Scientist: The target is a HypC/HybG/HupF family hydrogenase formation chaperone from an Armatimonadota bacterium.
Target sequence: MCLAVPMRVVKIEGVEAEVEQSGTKLRARIDLIDDVHEGDYVLVHAGFVIQKVDQREAVETLQLLEALGLEPTDLIPSVTNPSTTAHQFNGSRDADAMDN
Starting binder, an 81-residue minibinder: SDSSDDDIREAFAELVAFLLKIIEKAEEKYGLEDNKELKELKKELREFLKNQKKMSLRELNKKYRKLYREVIKVARKAIKK

This is the structural model for those sequences.
């Protein structure tokens, strides 16, 4: 969950974009808002770009969350981990056993 | 389902739960349970959850963005008192 951290749009491919922060890359859909371009800073949640933001808007949100005792690490559980699909892709599970 | 629309709608439910948590935390920490603006925002967030299947994903995001900004603005103002 990357709500509070601005990510930079690196590459756009149709309705998806690669976004990055500190060397970590994610893919996100950009079809919820218009005018997303390479180089923009965006907020991403659940694989979707939800808005374009200044760094100042992001800082204001983080400051509120900190004041409320809502730690940024709870908001960005995988910033240092490039995999964001850990819940669905479990290397020890046999995917062929899905029978409905 | 494996549908991305269902996954995105579930993500909006998680986002709304997060905004509710912001409001509830502000109420508990700063004694704002009687704040009318925060009460109204909680109502709007719960209505959003009830109506989300009736909205397109663009409508959901537009409504969420408005609620998000209002929650941040109202909570920041309220805790400064």
């Amino acid at each position: 969950m990357c709500l509070a951290v601005p990510m930079r749009v690196v590459k756009i491919e149709g309705v998806e974009a690669e976004v990055e922060q500190s060397g970590t890359k994610l893919r996100a859909r950009i079809d919820l808002i218009d005018d997303v371009h390479e180089g923009d800073y965006v907020l991403v949640h659940a694989g979707f770009v939800i808005q374009k933001v200044d760094q100042r808007e992001a800082v204001e949100t983080l400051q509120l969350l900190e004041a409320l005792g809502l730690e940024p690490t709870d908001l960005i559980p995988s910033v240092t981990n490039p995999s964001t699909t850990a819940h669905q892709f479990n290397g020890s599970r046999d995917a062929d056993a899905m029978d409905n | 389902s494996d549908s991305s629309d269902d996954d995105i709608r579930e993500a909006f439910a998680e986002l709304v739960a997060f905004l509710l948590k912001i409001i509830e935390k502000a109420e508990e920490k700063y004694g704002l349970e009687d704040n009318k603006e925060l009460k109204e925002l909680k109502k709007e967030l719960r209505e959003f959850l009830k109506n989300q299947k009736k909205m397109s994903l663009r409508e959901l995001n537009k409504k969420y963005r408005k609620l998000y900004r209002e929650v941040i603005k109202v909570a920041r103002k309220a805790i400064k008192k």
Everything we discuss is computed: the structures are predicted, and a model's score of the interface, not a binding experiment, decides whether a mutation counts as helpful or harmful.

Scientist: The first variant carries two mutations in the binder's helix 1, alanine 11 to leucine and leucine 15 to methionine. Both old residues pack against the target's His45. What happens?

Colleague: The modelled interaction gets much stronger, so this variant becomes the running best. Leu11 still packs on target His45, while Met15 moves off it and only grazes target Leu75. Nearby, the binder's Phe18 gains target Ile76 and gives up Leu3. Leucine's larger greasy surface probably suits this spot better than alanine's, but the two mutations came together, so neither can take the credit.

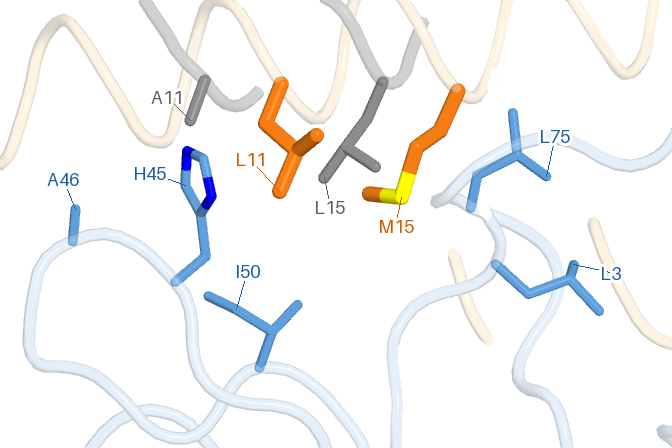
Alanine 11 to leucine and leucine 15 to methionine, with the old side chains in gray, the new ones in orange and target residues Leu3, His45, Ala46, Ile50 and Leu75 in blue. In every panel, a dashed line is a polar contact in that particular model; the text goes by what most predictions agree on, which may be fewer bonds.

Scientist: Now helix 3 of the binder: arginine 76 to threonine. Arg76 packs on the target's Glu60 and Leu64, forms a salt bridge with Glu60 and hydrogen-bonds to Gln63. Does threonine do as well?

Colleague: No, it is a poorer predicted binder, and Arg76 stays. Thr76 makes only slight contact with target Glu60 and Leu64, and the whole pose shifts. The likely reason is that threonine is short and uncharged, so it can't replace the salt bridge to an acidic residue.

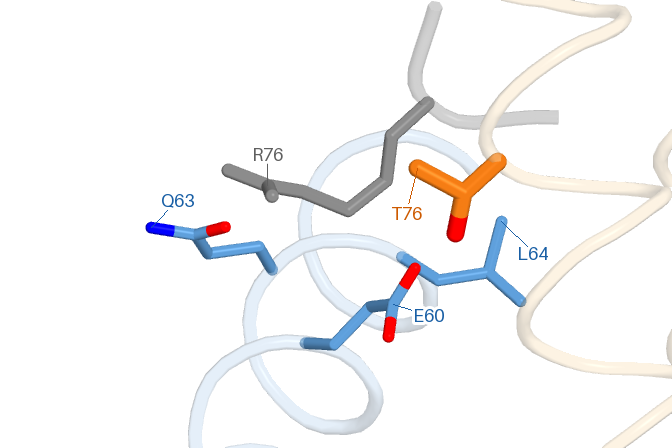
Arginine 76 to threonine, beside target residues Glu60, Gln63 and Leu64.

Scientist: The next variant has three mutations: isoleucine 8 to leucine, lysine 43 to arginine and tyrosine 68 to phenylalanine. Ile8 packs on target Phe48, Lys43 has no steady contact with the target, and Tyr68 packs on target Thr61 and hydrogen-bonds to it.

Colleague: Together they give a predicted gain, and all three are carried forward. Leu8 now packs on target His45 and Ala46 as well as Phe48. Arg43 still has no steady contact. Phe68 loses the hydrogen bond but packs on both Glu57 and Thr61 of the target, and the binder's Arg65 gains a salt bridge with Glu57. Leu8's wider nonpolar contact may be part of the reason, though nothing here separates the three.

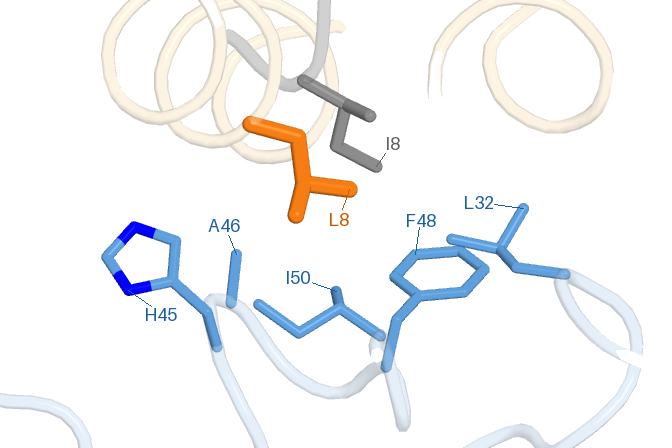
Isoleucine 8 to leucine, near target residues Leu32, His45, Ala46, Phe48 and Ile50.

Scientist: What about arginine 69 to isoleucine, also in helix 3? In the running best, Arg69 has only a faint contact with target Glu57.

Colleague: Computed binding goes down sharply, so the mutation is dropped. Ile69 lightly touches target Gln51 instead, and the pose shifts: the binder's Leu8 loses His45 and Ala46, and Lys29 loses Leu68. Isoleucine gives up a positive charge near an acidic target residue, but so faint a contact doesn't really explain so large a loss.

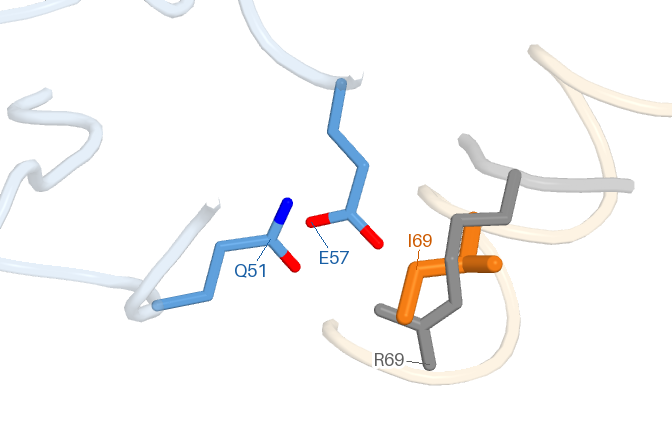
Arginine 69 to isoleucine, with target residues Gln51 and Glu57.

Scientist: The next pair is phenylalanine 18 to arginine and isoleucine 72 to threonine. Phe18 packs on the target's Leu65 and Leu75, and Ile72 on its Glu60 and Thr61.

Colleague: The prediction hardly moves, so the running best stays as it is. Arg18 packs on target Leu75 and Pro77, and its side chain hydrogen-bonds to the backbone of Thr73. Thr72 packs on target Leu64. Arginine has a long carbon chain as well as a polar end, which may be how it makes up for the lost aromatic ring.

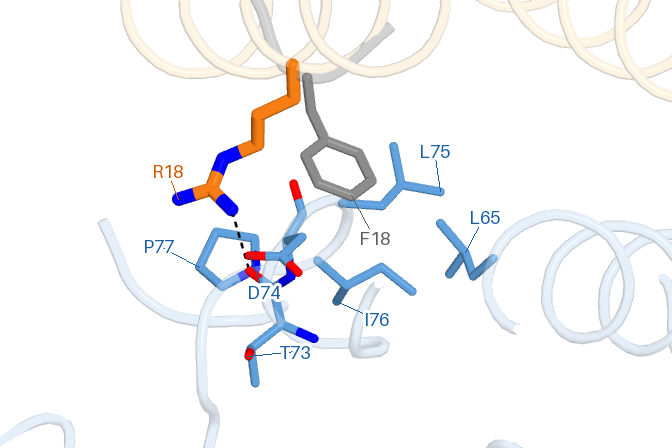
Phenylalanine 18 to arginine, near target residues Leu65, Thr73, Asp74, Leu75, Ile76 and Pro77.

Scientist: Then glutamate 14 to serine with tyrosine 64 to methionine. Glu14 packs on target Met1, and Tyr64 has no steady contact.

Colleague: This variant is predicted to destabilize the complex badly, and neither mutation is kept. Ser14 does gain a hydrogen bond to target His45, while Met64 touches nothing steadily. The pose shifts, Leu8 again loses His45 and Ala46, and the binder's Tyr30 loses its hydrogen bond to the backbone of target Ala67. The local contacts don't show which mutation is to blame.

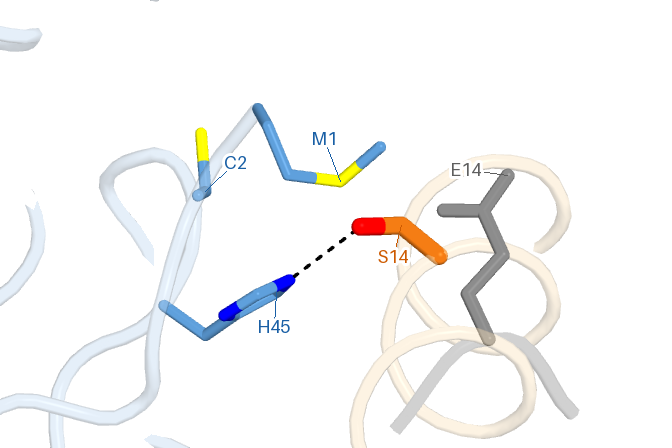
Glutamate 14 to serine, with target residues Met1, Cys2 and His45.

Scientist: Three mutations in helix 1 come next: serine 4 to alanine, aspartate 7 to tryptophan and isoleucine 22 to leucine. Ser4 brushes target Ala46 and Phe48, Asp7 brushes His45 and Ala46, and Ile22 packs on Leu65.

Colleague: The modelled interaction gets much weaker, and the running best is unchanged. Ala4 has no steady contact, Trp7 only skims target Ala46 and Phe48, and Leu22 makes light contact with Leu65, Leu68 and Leu70 where isoleucine had packed firmly on Leu65. The pose shifts too. Tryptophan's bulk may be hard to fit at position 7, but the three mutations can't be told apart.

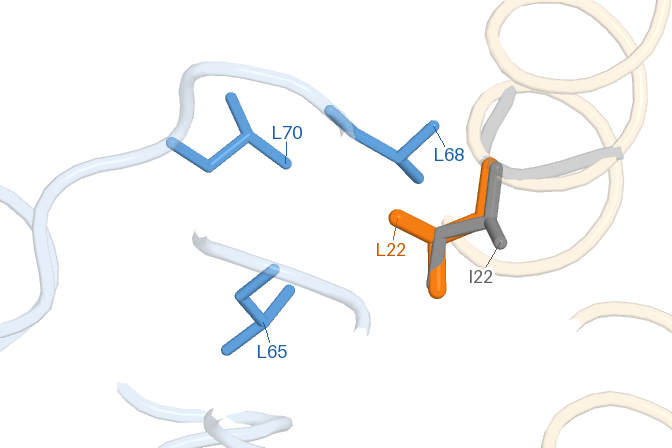
Isoleucine 22 to leucine, near target residues Leu65, Leu68 and Leu70, with the old binder laid onto the new pose.

Scientist: Leucine 57 to glutamine, at helix 3, is a single mutation. Leu57 just touches target Leu32.

Colleague: It brings a large predicted loss and is rejected. Gln57 touches Leu32 as lightly as leucine did, so that contact explains nothing. What changes is the pose: Leu8 loses target His45 and Ala46, and the binder's Arg58 loses its hydrogen bond to the backbone of Asp31. Perhaps a polar side chain is simply unwelcome at this position.

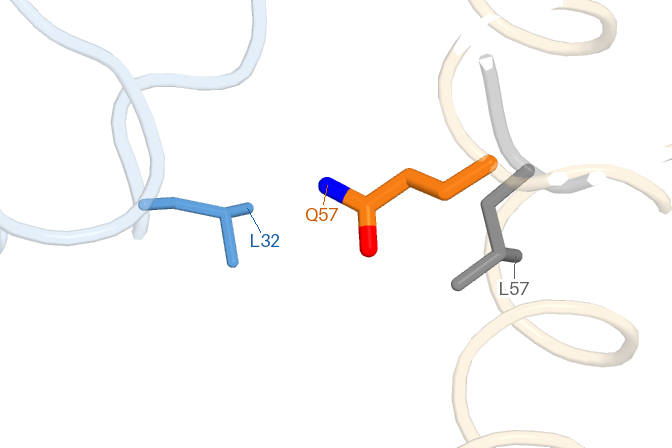
Leucine 57 to glutamine, beside target residue Leu32, with the old binder laid onto the new pose.

Scientist: Another triple: lysine 21 to tryptophan, lysine 29 to serine and arginine 76 to lysine. Lys21 packs on target Leu70. Lys29 packs on Leu68 and hydrogen-bonds to the backbone of Ala67. Arg76 has the Glu60, Gln63 and Leu64 contacts we covered earlier.

Colleague: Computed binding falls a long way, and none of the three is adopted. Trp21 still packs on target Leu70, but Ser29 reaches nothing steadily. Lys76 keeps its packing and the hydrogen bond to Gln63, yet loses the salt bridge with Glu60. Serine is probably too short to replace lysine at position 29, though how much each mutation costs is unknown.

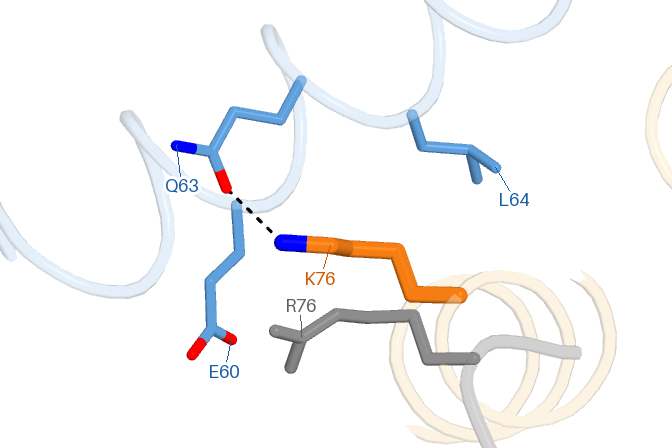
Arginine 76 to lysine, with target residues Glu60, Gln63 and Leu64.

Scientist: Position 22 returns, this time alone: isoleucine 22 to tyrosine. Ile22 packs on target Leu65.

Colleague: Tyrosine is a much poorer predicted binder here, so isoleucine remains. The model can't place Tyr22 against the target with any confidence, which leaves no new contacts to interpret. A plausible reason is size: tyrosine is much bulkier than isoleucine.

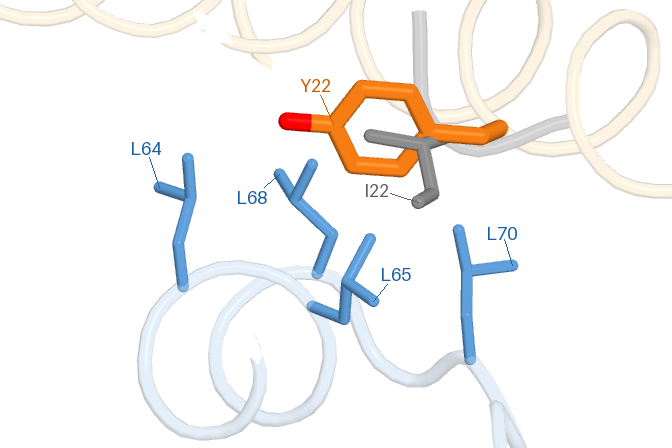
Isoleucine 22 to tyrosine, near target residues Leu64, Leu65, Leu68 and Leu70.

Scientist: And lysine 25 to threonine, one turn further along helix 1? Lys25 packs on target Leu68 and Leu70.

Colleague: This one is predicted to stabilize the complex, and it joins the running best. Thr25 packs on the same two leucines, and the binder's Leu11 gains target Leu75. There is a price: Lys29 loses its packing on Leu68, and Tyr30 its hydrogen bond to the backbone of Ala67. Likely, a small uncharged side chain sits more easily against leucines than a charged lysine. As a single mutation, it earns the gain by itself.

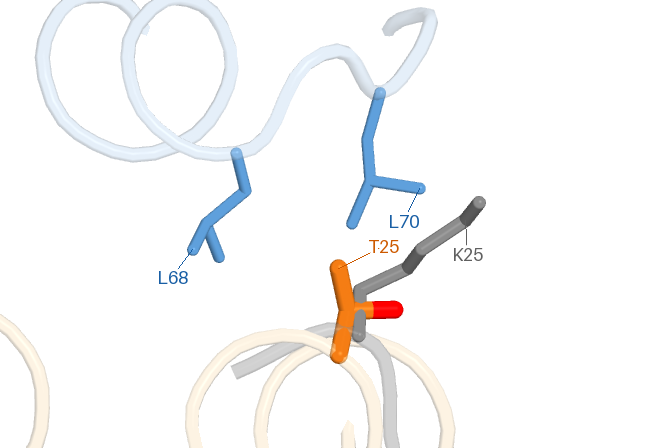
Lysine 25 to threonine, against target residues Leu68 and Leu70.

Scientist: Position 14 again: glutamate 14 to arginine. In the current running best, Glu14 has no steady contact with the target.

Colleague: The prediction stays about level, so glutamate is retained. Arg14 does form a salt bridge with target Asp74, as opposite charges allow, but the new contact brings no clear overall benefit.

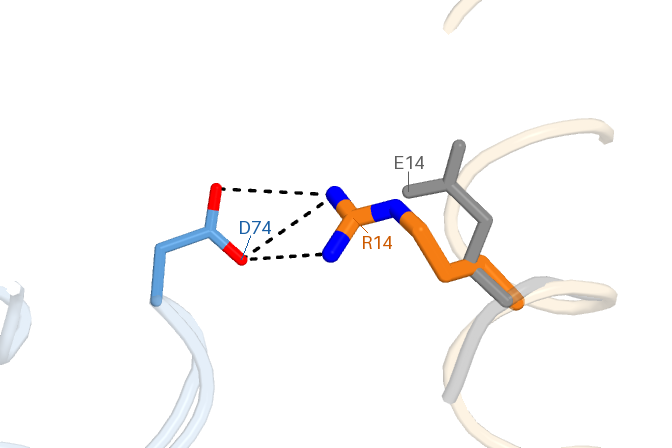
Glutamate 14 to arginine, with target residue Asp74.

Scientist: Serine 4 to glutamine, near the start of helix 1? Ser4 only brushes target Ala46 and Phe48.

Colleague: Again there is no real change, and serine stays. Gln4's longer polar side chain hydrogen-bonds to the backbone of target Ala46, but that seems to add little at this position.

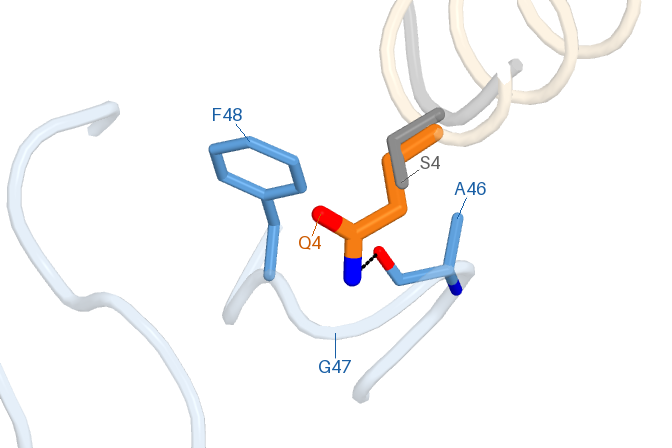
Serine 4 to glutamine, near target residues Ala46, Gly47 and Phe48.

Scientist: Those last two mutations now appear together with a third: serine 4 to glutamine, glutamate 14 to arginine and phenylalanine 12 to tryptophan. Phe12 has no steady contact with the target.

Colleague: The combination brings a large predicted loss and is discarded. Gln4 and Trp12 have no steady contact, and Arg14 merely grazes target Cys2 and His45, without its salt bridge. The pose shifts, and Leu8 and Leu11 both lose contacts. Since the other two mutations are neutral alone, suspicion falls on the larger tryptophan, or on how the three combine.

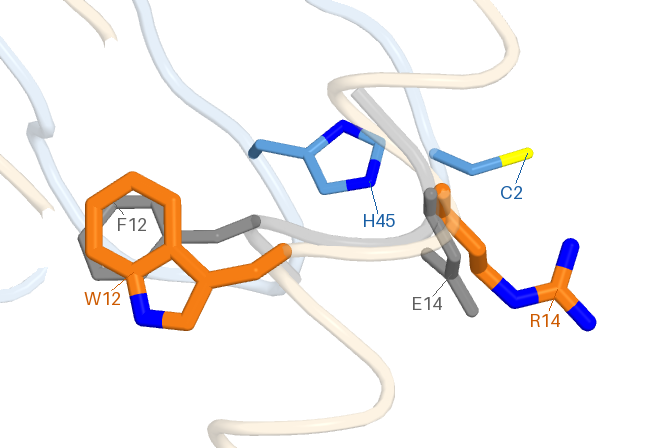
Glutamate 14 to arginine and phenylalanine 12 to tryptophan, near target residues Cys2 and His45, with the old binder laid onto the new pose.

Scientist: Next, tyrosine 30 to phenylalanine and tyrosine 64 to arginine. Tyr30 packs on target Leu68, and Tyr64 has no steady contact.

Colleague: The modelled interaction gets weaker, so both tyrosines stay. Phe30 still packs on Leu68, and Arg64 even gains contacts, packing on target Ile50 and hydrogen-bonding to its backbone and to Gln51. But the pose shifts, and Leu8 loses His45, Ala46 and Phe48. That lost nonpolar packing may outweigh the new polar contacts.

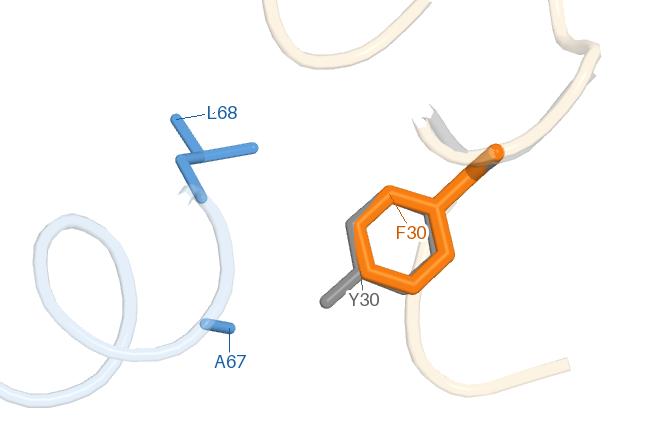
Tyrosine 30 to phenylalanine, near target residues Ala67 and Leu68, with the old binder laid onto the new pose.

Scientist: Tyrosine 64 to isoleucine is paired with phenylalanine 68 to arginine. Tyr64 still has no steady contact, and Phe68 packs on target Glu57 and Thr61.

Colleague: That pair is predicted to destabilize the complex strongly, and the running best holds. Ile64 touches nothing steadily, and Arg68 makes only slight contact with target Leu43, Gln51 and Thr61. The binder's Arg65 loses both its hydrogen bond to Gln51 and its salt bridge with Glu57. A second arginine so close may disturb Arg65, though the pairing leaves that unproven.

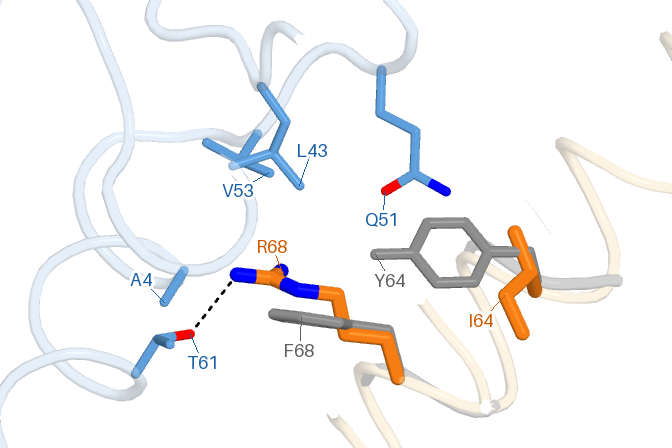
Phenylalanine 68 to arginine and tyrosine 64 to isoleucine, near target residues Ala4, Leu43, Gln51, Val53 and Thr61, with the old binder laid onto the new pose.

Scientist: Lysine 81 to glutamine is at the binder's very last residue, in a loop with no steady target contact.

Colleague: Computed binding is essentially unchanged, and lysine stays. Gln81 doesn't reach the target either, which fits the flat result. Arg69 gains a salt bridge with target Glu57, but without visible benefit.

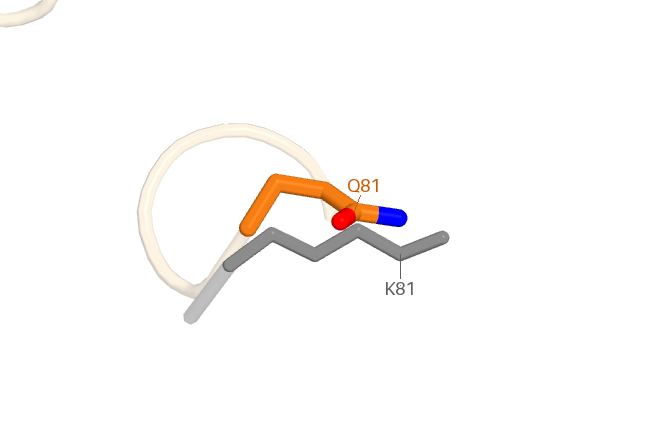
Lysine 81 to glutamine, with no target residue close enough to be drawn.

Scientist: So which design is the overall best?

Colleague: The one that took in lysine 25 to threonine. It also carries leucines at 8 and 11, methionine 15, arginine 43 and phenylalanine 68, and it is a far better predicted binder than the start.
Final design: SDSSDDDLRELFAEMVAFLLKIIETAEEKYGLEDNKELKELKRELREFLKNQKKMSLRELNKKYRKLFREVIKVARKAIKK

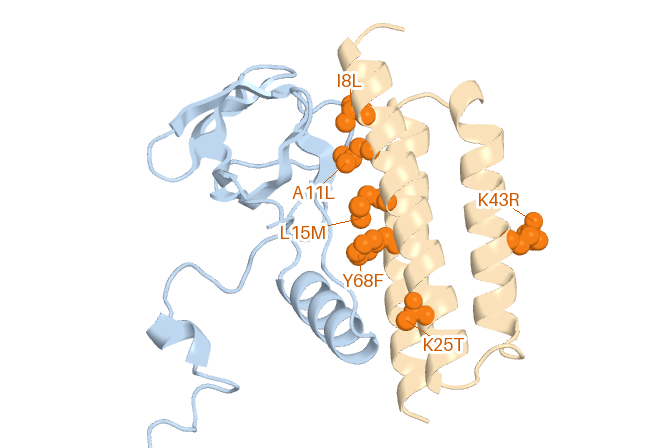
The whole final complex, with the target in pale blue, the binder in pale orange and the side chains that differ from the start as orange spheres.

Scientist: What does this target want from a binder, then?

Colleague: The predictions favor a nonpolar face on helix 1. Leu8 covers target His45, Ala46 and Phe48, and it loses some of that contact in many of the weaker variants. Leu11, Met15 and Phe18 continue towards Leu65 and Leu75, although arginine at 18 held level when paired with threonine 72. Position 22 favors isoleucine: tyrosine fails alone, and leucine fails in a triple. Position 25 favors small, uncharged threonine over lysine.

Scientist: And helix 3?

Colleague: It wants positive charge facing the target's acidic residues. Arg76 pairs with Glu60; threonine there is worse alone, and lysine sits in a losing triple. Arg65 pairs with Glu57, and Arg58 and Lys62 with Asp34, though none of those three was varied. Position 68 seems to favor an aromatic residue over arginine, with the doubt that its mutations always came in company.

Scientist: What should a designer avoid?

Colleague: Replacing Leu57 with glutamine or Arg69 with isoleucine, since each alone costs a lot for reasons the contacts don't show. Tryptophan at 7, 12 or 21 appears only in losing combinations, so it deserves caution. And an added polar contact is no promise of a gain: glutamine at 4 and arginine at 14 each make one and change almost nothing.